A helical minibinder against a bacterial nucleotidyltransferase

A surface that mixes charged side chains, exposed backbone and aromatic rings poses a problem of fit: polar groups that lose their water need new partners, while rings need nonpolar cover. This site on a bacterial nucleotidyltransferase family protein presents all three to a binder of 63 residues. The structures here are modelled, and every effect on binding is a prediction drawn from them, with nothing measured.

Target sequence: MKSINNMNLGELAAFIDTHLREKGINVVLSGGASVAIYSDHKYVSKDLDFIGRYSIDHKKVESAMLEIGFERQGRYYHHPKTSYFAEFISGPPTVGQDPISEVREVELETGIVRIISPTDSVKDRLAAFYHWGDKQSLEQALLISRSNDIDIKNVELWSIREGKKNEFGEYKRRLKTDA

Starting binder: MSEEELEEFLKKLKKMLKKIIEVYKKIVEAKKNGEDPERNVYLFRSYTYHARKGVEKFLEKVQ

The two are predicted to dock like this:
């Protein structure tokens, strides 16, 4: 088993989620850490966003995280041997007005992480772009899309329901462009 | 952060807060009418999550 100080973000997510599953804690990885996994770490964030399948028992989470050396500091869980930190958010996991379509499992050297699908990861990043004009999030959505099968029609229909047809057009145009 | 960047953030924050309040009102209305609020609960979670993430990015820039 790789030590925590040698884990990349995805490996750390899998290590944590394997422990959480053994403790009966049902979460799904989302956010920038999902992008890291689906981009083969071409993008890396500092945080792990775990979203509860249901409501989260924060005392149970705190106990489980402490067993693997993570201590809570406000909303975040930190470990002295890594700069990555974790957050736990009450579920269910959603993208806009829709639930996520599926929970995937990705196996890494350090265990199995339960994670949103690549299509839902694109939608999550596009939501940040749609609401904040966050161009970094648009780039992340494109990065995932170039390395994974994305249900583009699903993303389009969802974007229209979000009132973001024009912004979806920019994502689709960029996806076709080689630069 | 430039003054232009601060104004743009404020504009987007106001827009996000307005959306959150509108969705909250729809949830309350659905419950009053005995309707299923589930779609708007999903939207409320998504909007509040992304609003918080945007604020966190802003705070990192003003440090």
């Amino acid at each position: 088993m790789k030590s925590i100080n040698n884990m990349n973000l995805g490996e750390l997510a899998a290590f944590i989620d394997t422990h959480l599953r053994e403790k009966g804690i049902n979460v799904v990885l989302s956010g920038g850490a999902s992008v890291a996994i689906y981009s083969d770490h071409k993008y890396v964030s500092k945080d792990l966003d775990f979203i509860g399948r249901y409501s989260i028992d924060h005392k149970k989470v705190e106990s489980a995280m402490l067993e693997i050396g993570f201590e809570r500091q406000g909303r975040y869980y930190h470990h002295p041997k890594t700069s990555y930190f974790a957050e736990f958010i009450s579920g269910p996991p959603t993208v806009g007005q829709d639930p996520i379509s599926e929970v995937r499992e990705v196996e890494l050297e350090t265990g199995i992480v339960r994670i949103i699908s690549p299509t839902d990861s694109v939608k999550d990043r596009l939501a940040a772009f749609y609401h904040w004009g966050d161009k970094q999030s648009l780039e992340q959505a494109l990065l995932i899309s170039r390395s994974n099968d994305i249900d583009i029609k699903n993303v389009e229909l969802w974007s229209i329901r979000e009132g973001k047809k024009n912004e979806f057009g920019e994502y689709k145009r960029r996806l076709k462009t080689d630069a | 952060m430039s003054e232009e960047e601060l104004e743009e953030f404020l504009k987007k924050l106001k827009k996000m807060l307005k959306k959150i309040i509108e969705v909250y009102k729809k949830i309350v209305e659905a419950k009053k009418n005995g309707e299923d609020p589930e779609r708007n609960v999903y939207l409320f979670r998504s909007y509040t999550y992304h609003a918080r993430k945007g604020v966190e990015k802003f705070l990192e820039k003003v440090q």

Each variant is made from the best design so far and compared with it.

The first variant carries K12N, in helix 1, where the binder's lysine rests against target W132 and hydrogen bonds to its backbone. The mutation is predicted to make the binder less sticky toward the target. Asparagine keeps both interactions, so the local contacts do not explain the loss, although some packing against the target's G96 to D98 disappears elsewhere. The starting design stays.

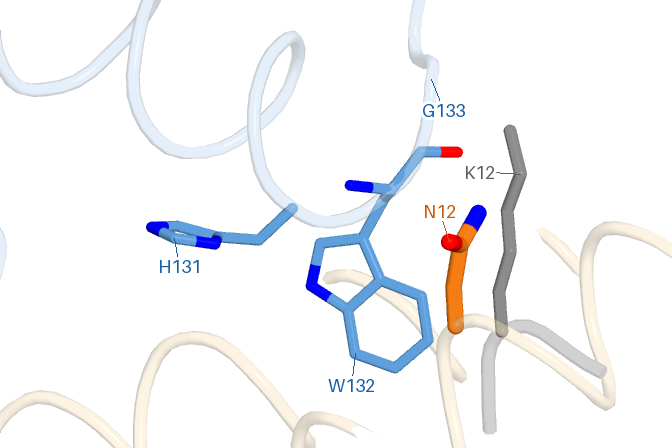
K12N beside target H131, W132 and G133, with the old side chain gray, the new one orange and target residues blue. Here and below, any dashes link polar atoms that lie close in one sampled model; a bond that most other predictions lack is treated as absent in the text.

L43A shortens a helix 2 leucine that lies against target G96 and Q97 and shares a backbone hydrogen bond with G96. Predicted binding goes up, and the mutation is carried forward. Alanine retains the hydrogen bond and the Q97 contact, while binder S46 reaches target V95 and binder Y47 bonds to target E162. A smaller side chain may let the helix settle more comfortably against this loop.

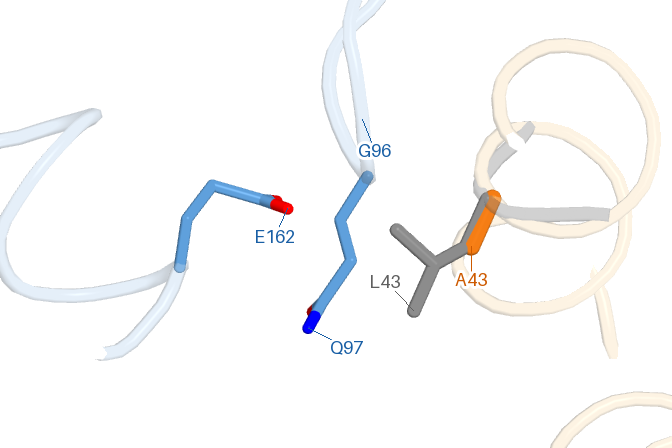
L43A with target G96, Q97 and E162.

Y49K replaces a helix 2 tyrosine that hydrogen bonds to target D49 and leans on target I89. With lysine in place, the binder is expected to bind far worse. A salt bridge to target D124 appears, but both original contacts vanish. Even among acidic residues, a positive charge seems a poor substitute for a ring that offers packing and a well-placed hydroxyl together. Tyrosine is retained.

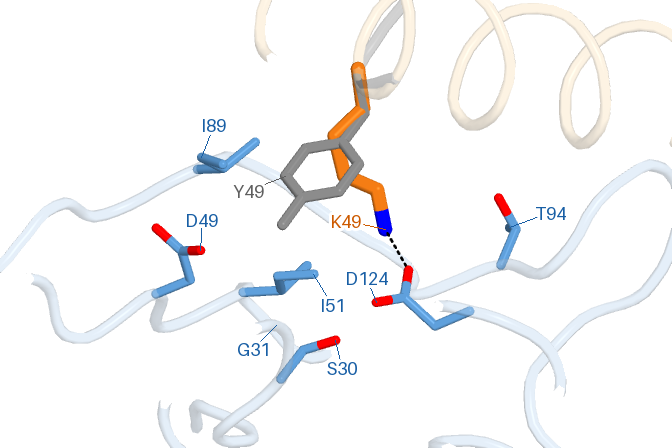
Y49K among target residues including D49, I89 and D124.

The next variant combines R39N, H50F and R52E in helix 2. Binder R39 pairs with target D98 near R161, and binder R52 pairs with target E87 while lying against R75. Binder H50 hydrogen bonds to target D124 and fits against A127, A128 and H131. The modelled binder becomes far less sticky, and the set is dropped. No reliable bound arrangement emerges, so new contacts cannot be described. Lost partners for the target's carboxylates are a possible cause, but no single mutation can be blamed.

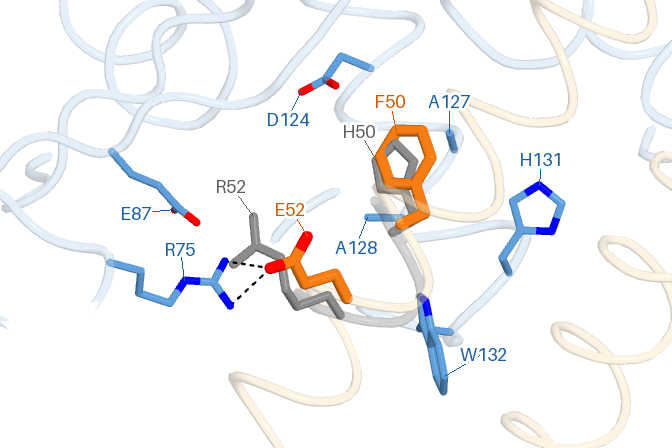
H50F and R52E with target residues including R75, E87, D124 and A127.

F9M, L13F and R39Y alter two helix 1 residues that cover target W132, along with the arginine paired with target D98. Computed binding falls relative to the best design so far, which stands. M9 has no lasting target contact, F13 still meets W132, and Y39 only grazes target Q97. Either thinner cover on the tryptophan or the missing salt bridge could account for the decline.

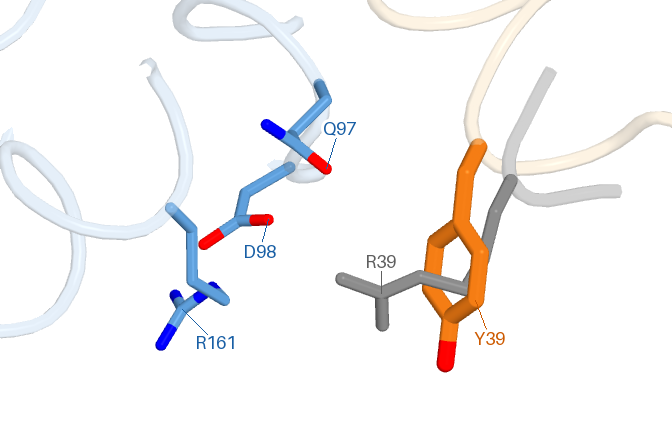
R39Y with target Q97, D98 and R161.

M16F changes a helix 1 methionine lying across target H131 and W132. With phenylalanine there, the binder is predicted to bind better, and the mutation joins L43A. The ring touches the same residues, while binder K19 gains a hydrogen bond to the backbone of target E162 and binder K57 gains one to target Q136. A flat, rigid side chain probably suits this aromatic patch better than a flexible thioether.

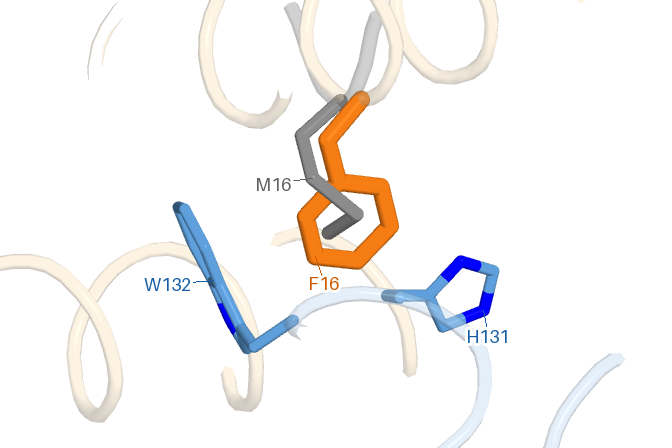
M16F against target H131 and W132.

L13R, Y47K and Y49M come together. Binder L13 touches target W132, binder Y47 contacts and hydrogen bonds to target E162, and binder Y49 engages target D49 and I89. The mutations leave the binder far less sticky in the prediction and are discarded. The binder can no longer be placed with confidence. Removing both tyrosines and putting a charge beside the tryptophan could each contribute, but their effects cannot be separated.

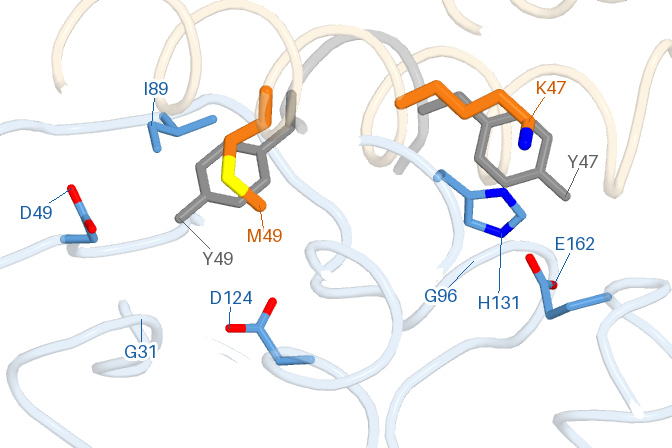
Y49M and Y47K with target residues including D49, I89 and E162.

H50Y enlarges the helix 2 histidine that hydrogen bonds to target D124 and sits against D124 and A127. Predicted binding is down, so histidine stays. Tyrosine reproduces those interactions, and the only contact lost is between binder S46 and target V95. The contacts offer little explanation, though the longer side chain might nudge the helix out of position.

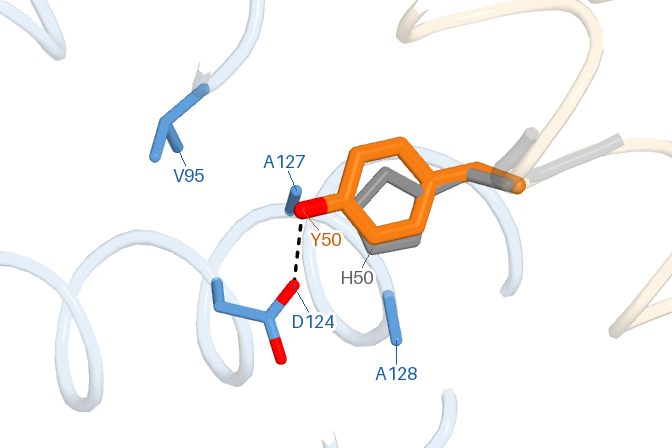
H50Y with target V95, D124, A127 and A128.

A51V adds bulk to a helix 2 alanine that just brushes target W132. The binder is expected to bind about as well as before, and the mutation is not kept. Valine makes the same glancing contact, while binder K12 regains its hydrogen bond to the W132 backbone. Position 51 appears too peripheral for the added carbon to matter.

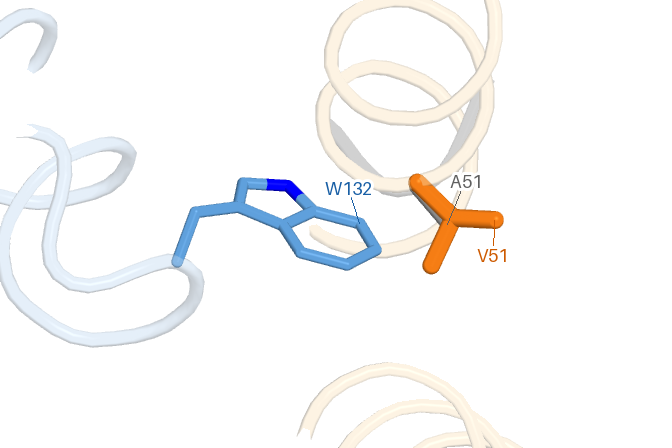
A51V near target W132.

Y42N replaces a helix 2 tyrosine that spreads over target T94, Q97, D98 and P99 and bonds through its backbone to T94. The modelled binder is about as sticky as before, so the best design so far is unchanged. Asparagine gives up D98 and P99, keeps the other contacts and adds a hydrogen bond to the backbone of Q97. The polar gain may offset the lost packing.

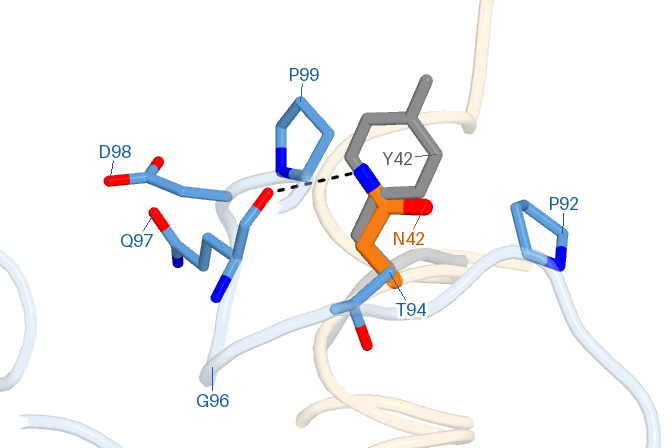
Y42N beside target residues including T94, Q97, D98 and P99.

K12R exchanges the helix 1 lysine resting on target W132 for another cation. Computed binding is essentially flat, and lysine remains. Arginine rests on the same ring, and binder Y47 picks up a contact with target H131. Both long side chains probably offer the tryptophan a similar surface.

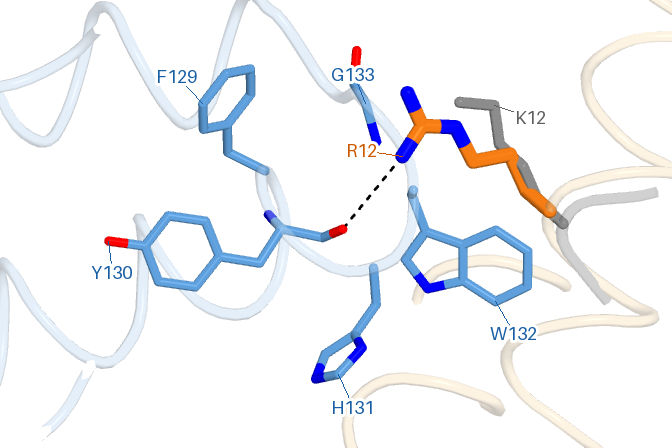
K12R with target residues F129 through G133.

L13V, A51G and K53R trim the binder's leucine on target W132 and its alanine at the edge of that ring, and replace a helix 2 lysine that forms salt bridges with target D47, D49 and E87. With these in place, the binder is predicted to bind worse, and none is adopted. V13 and G51 only skim W132, and R53 pairs with D47 alone. Lysine's compact ammonium group may fit the acidic cluster better, but reduced packing or glycine's cost to the helix could also be responsible.

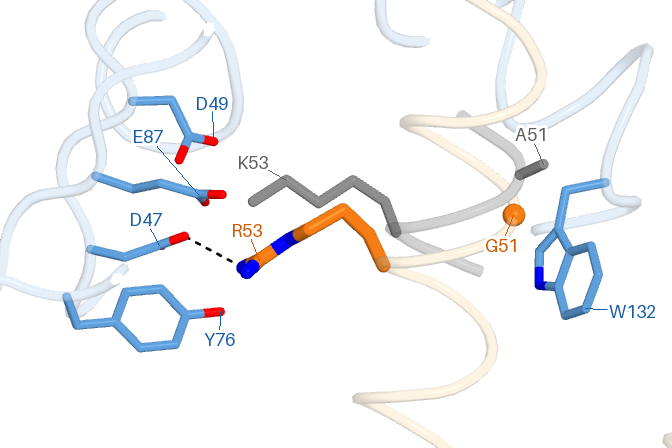
K53R and A51G with target D47, D49, Y76, E87 and W132.

Another variant combines K12N, K19I and Y42N. Binder K12 lies on target W132, binder K19 touches target H131 and bonds to the backbone of E162, and binder Y42 covers the target loop around T94 and Q97. Together the mutations are predicted to make the binder stickier, and all three are carried forward. N12 contacts W132 and bonds to its backbone, I19 scarcely reaches H131, and N42 sits against target P92 and T94. Binder Y47 gains contact with target G96 and a hydrogen bond to Q97, while binder A43 loses its backbone bond to G96. Alone, K12N was unfavorable in the starting design and Y42N was neutral, but K19I is not isolated, so the gain may belong to it or to the combination.

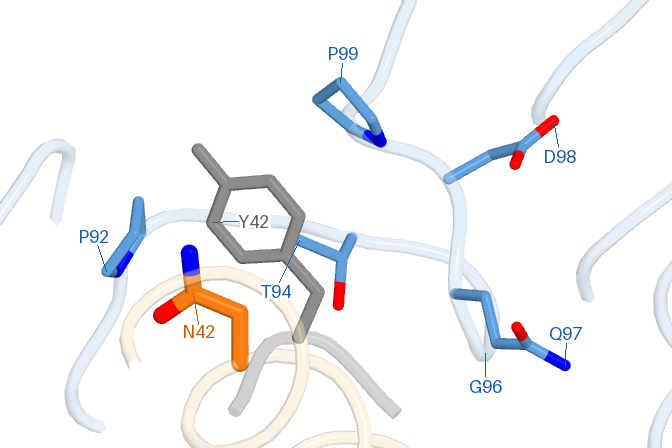
Y42N with target residues including P92, T94, G96 and Q97.

L6M changes a helix 1 leucine that has no persistent contact with the target. Predicted binding stays level with the best design so far, and the mutation is set aside. Methionine finds no steady partner either, as would be expected for a position outside the interface.

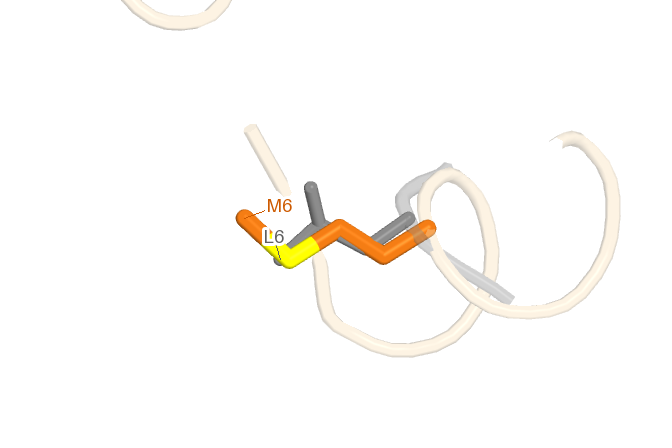
L6M, with no target residue near enough to be drawn.

F9M, now on its own, replaces the helix 1 phenylalanine lying against target W132. With methionine there, the binder is expected to bind worse, so phenylalanine stays. M9 still touches the tryptophan, and binder V55 joins it, but binder Y47 loses its bond to target Q97. An aromatic ring likely makes the better partner for W132, in keeping with the earlier combination that contained F9M.

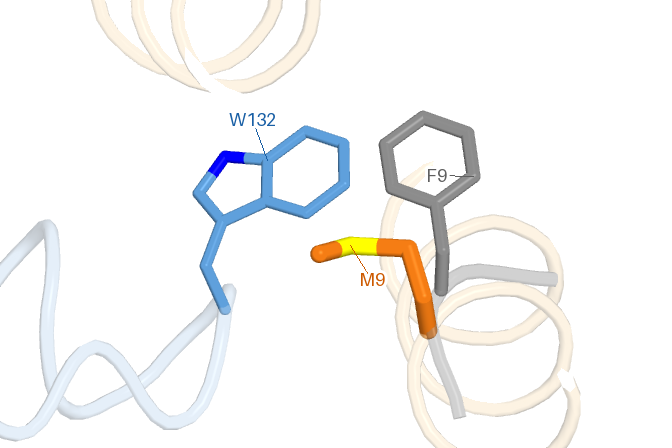
F9M against target W132.

A51K puts a long, charged side chain where the binder's alanine grazes target W132. The computed binder is neither noticeably more nor less sticky, and alanine is kept. Lysine also makes only a marginal contact, while interactions along the target loop from P92 to Q97 are both gained and lost. As with valine, the position seems to have room to spare.

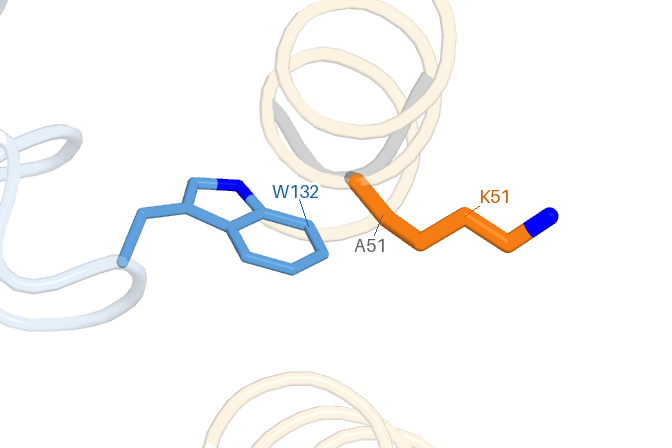
A51K near target W132.

The best design overall carries K12N, M16F, K19I, Y42N and L43A, and is predicted to bind far better than the starting design, with a confidently modelled interface.

Final binder: MSEEELEEFLKNLKKFLKIIIEVYKKIVEAKKNGEDPERNVNAFRSYTYHARKGVEKFLEKVQ

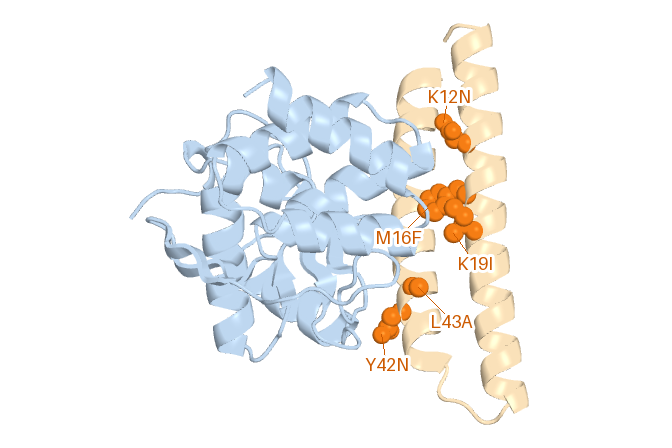
The whole final complex, with the target pale blue, the binder pale orange and the side chains that differ from the start as orange spheres.

The predictions favor a binder that covers target W132 and H131 with nonpolar side chains from helix 1: phenylalanine in preference to methionine at positions 9 and 16, with leucine at 13. On helix 2, they favor tyrosine at 49 for target D49 and I89, and histidine at 50 for target D124. The favored design also keeps binder K53 among target D47, D49 and E87, binder R52 beside target E87, and binder Y47 bonded to target Q97 and E162, although these three, like L13, are changed only in combinations. Against the target loop at G96 and Q97, alanine is preferred to leucine at position 43, while position 42 accepts tyrosine or asparagine. Positions 6 and 51 tolerate the single substitutions tried, and the effect of asparagine at 12 may depend on its neighbors. The predictions argue against trading Y49 for lysine, enlarging H50, thinning the cover on W132, or removing several partners of the target's carboxylates at once.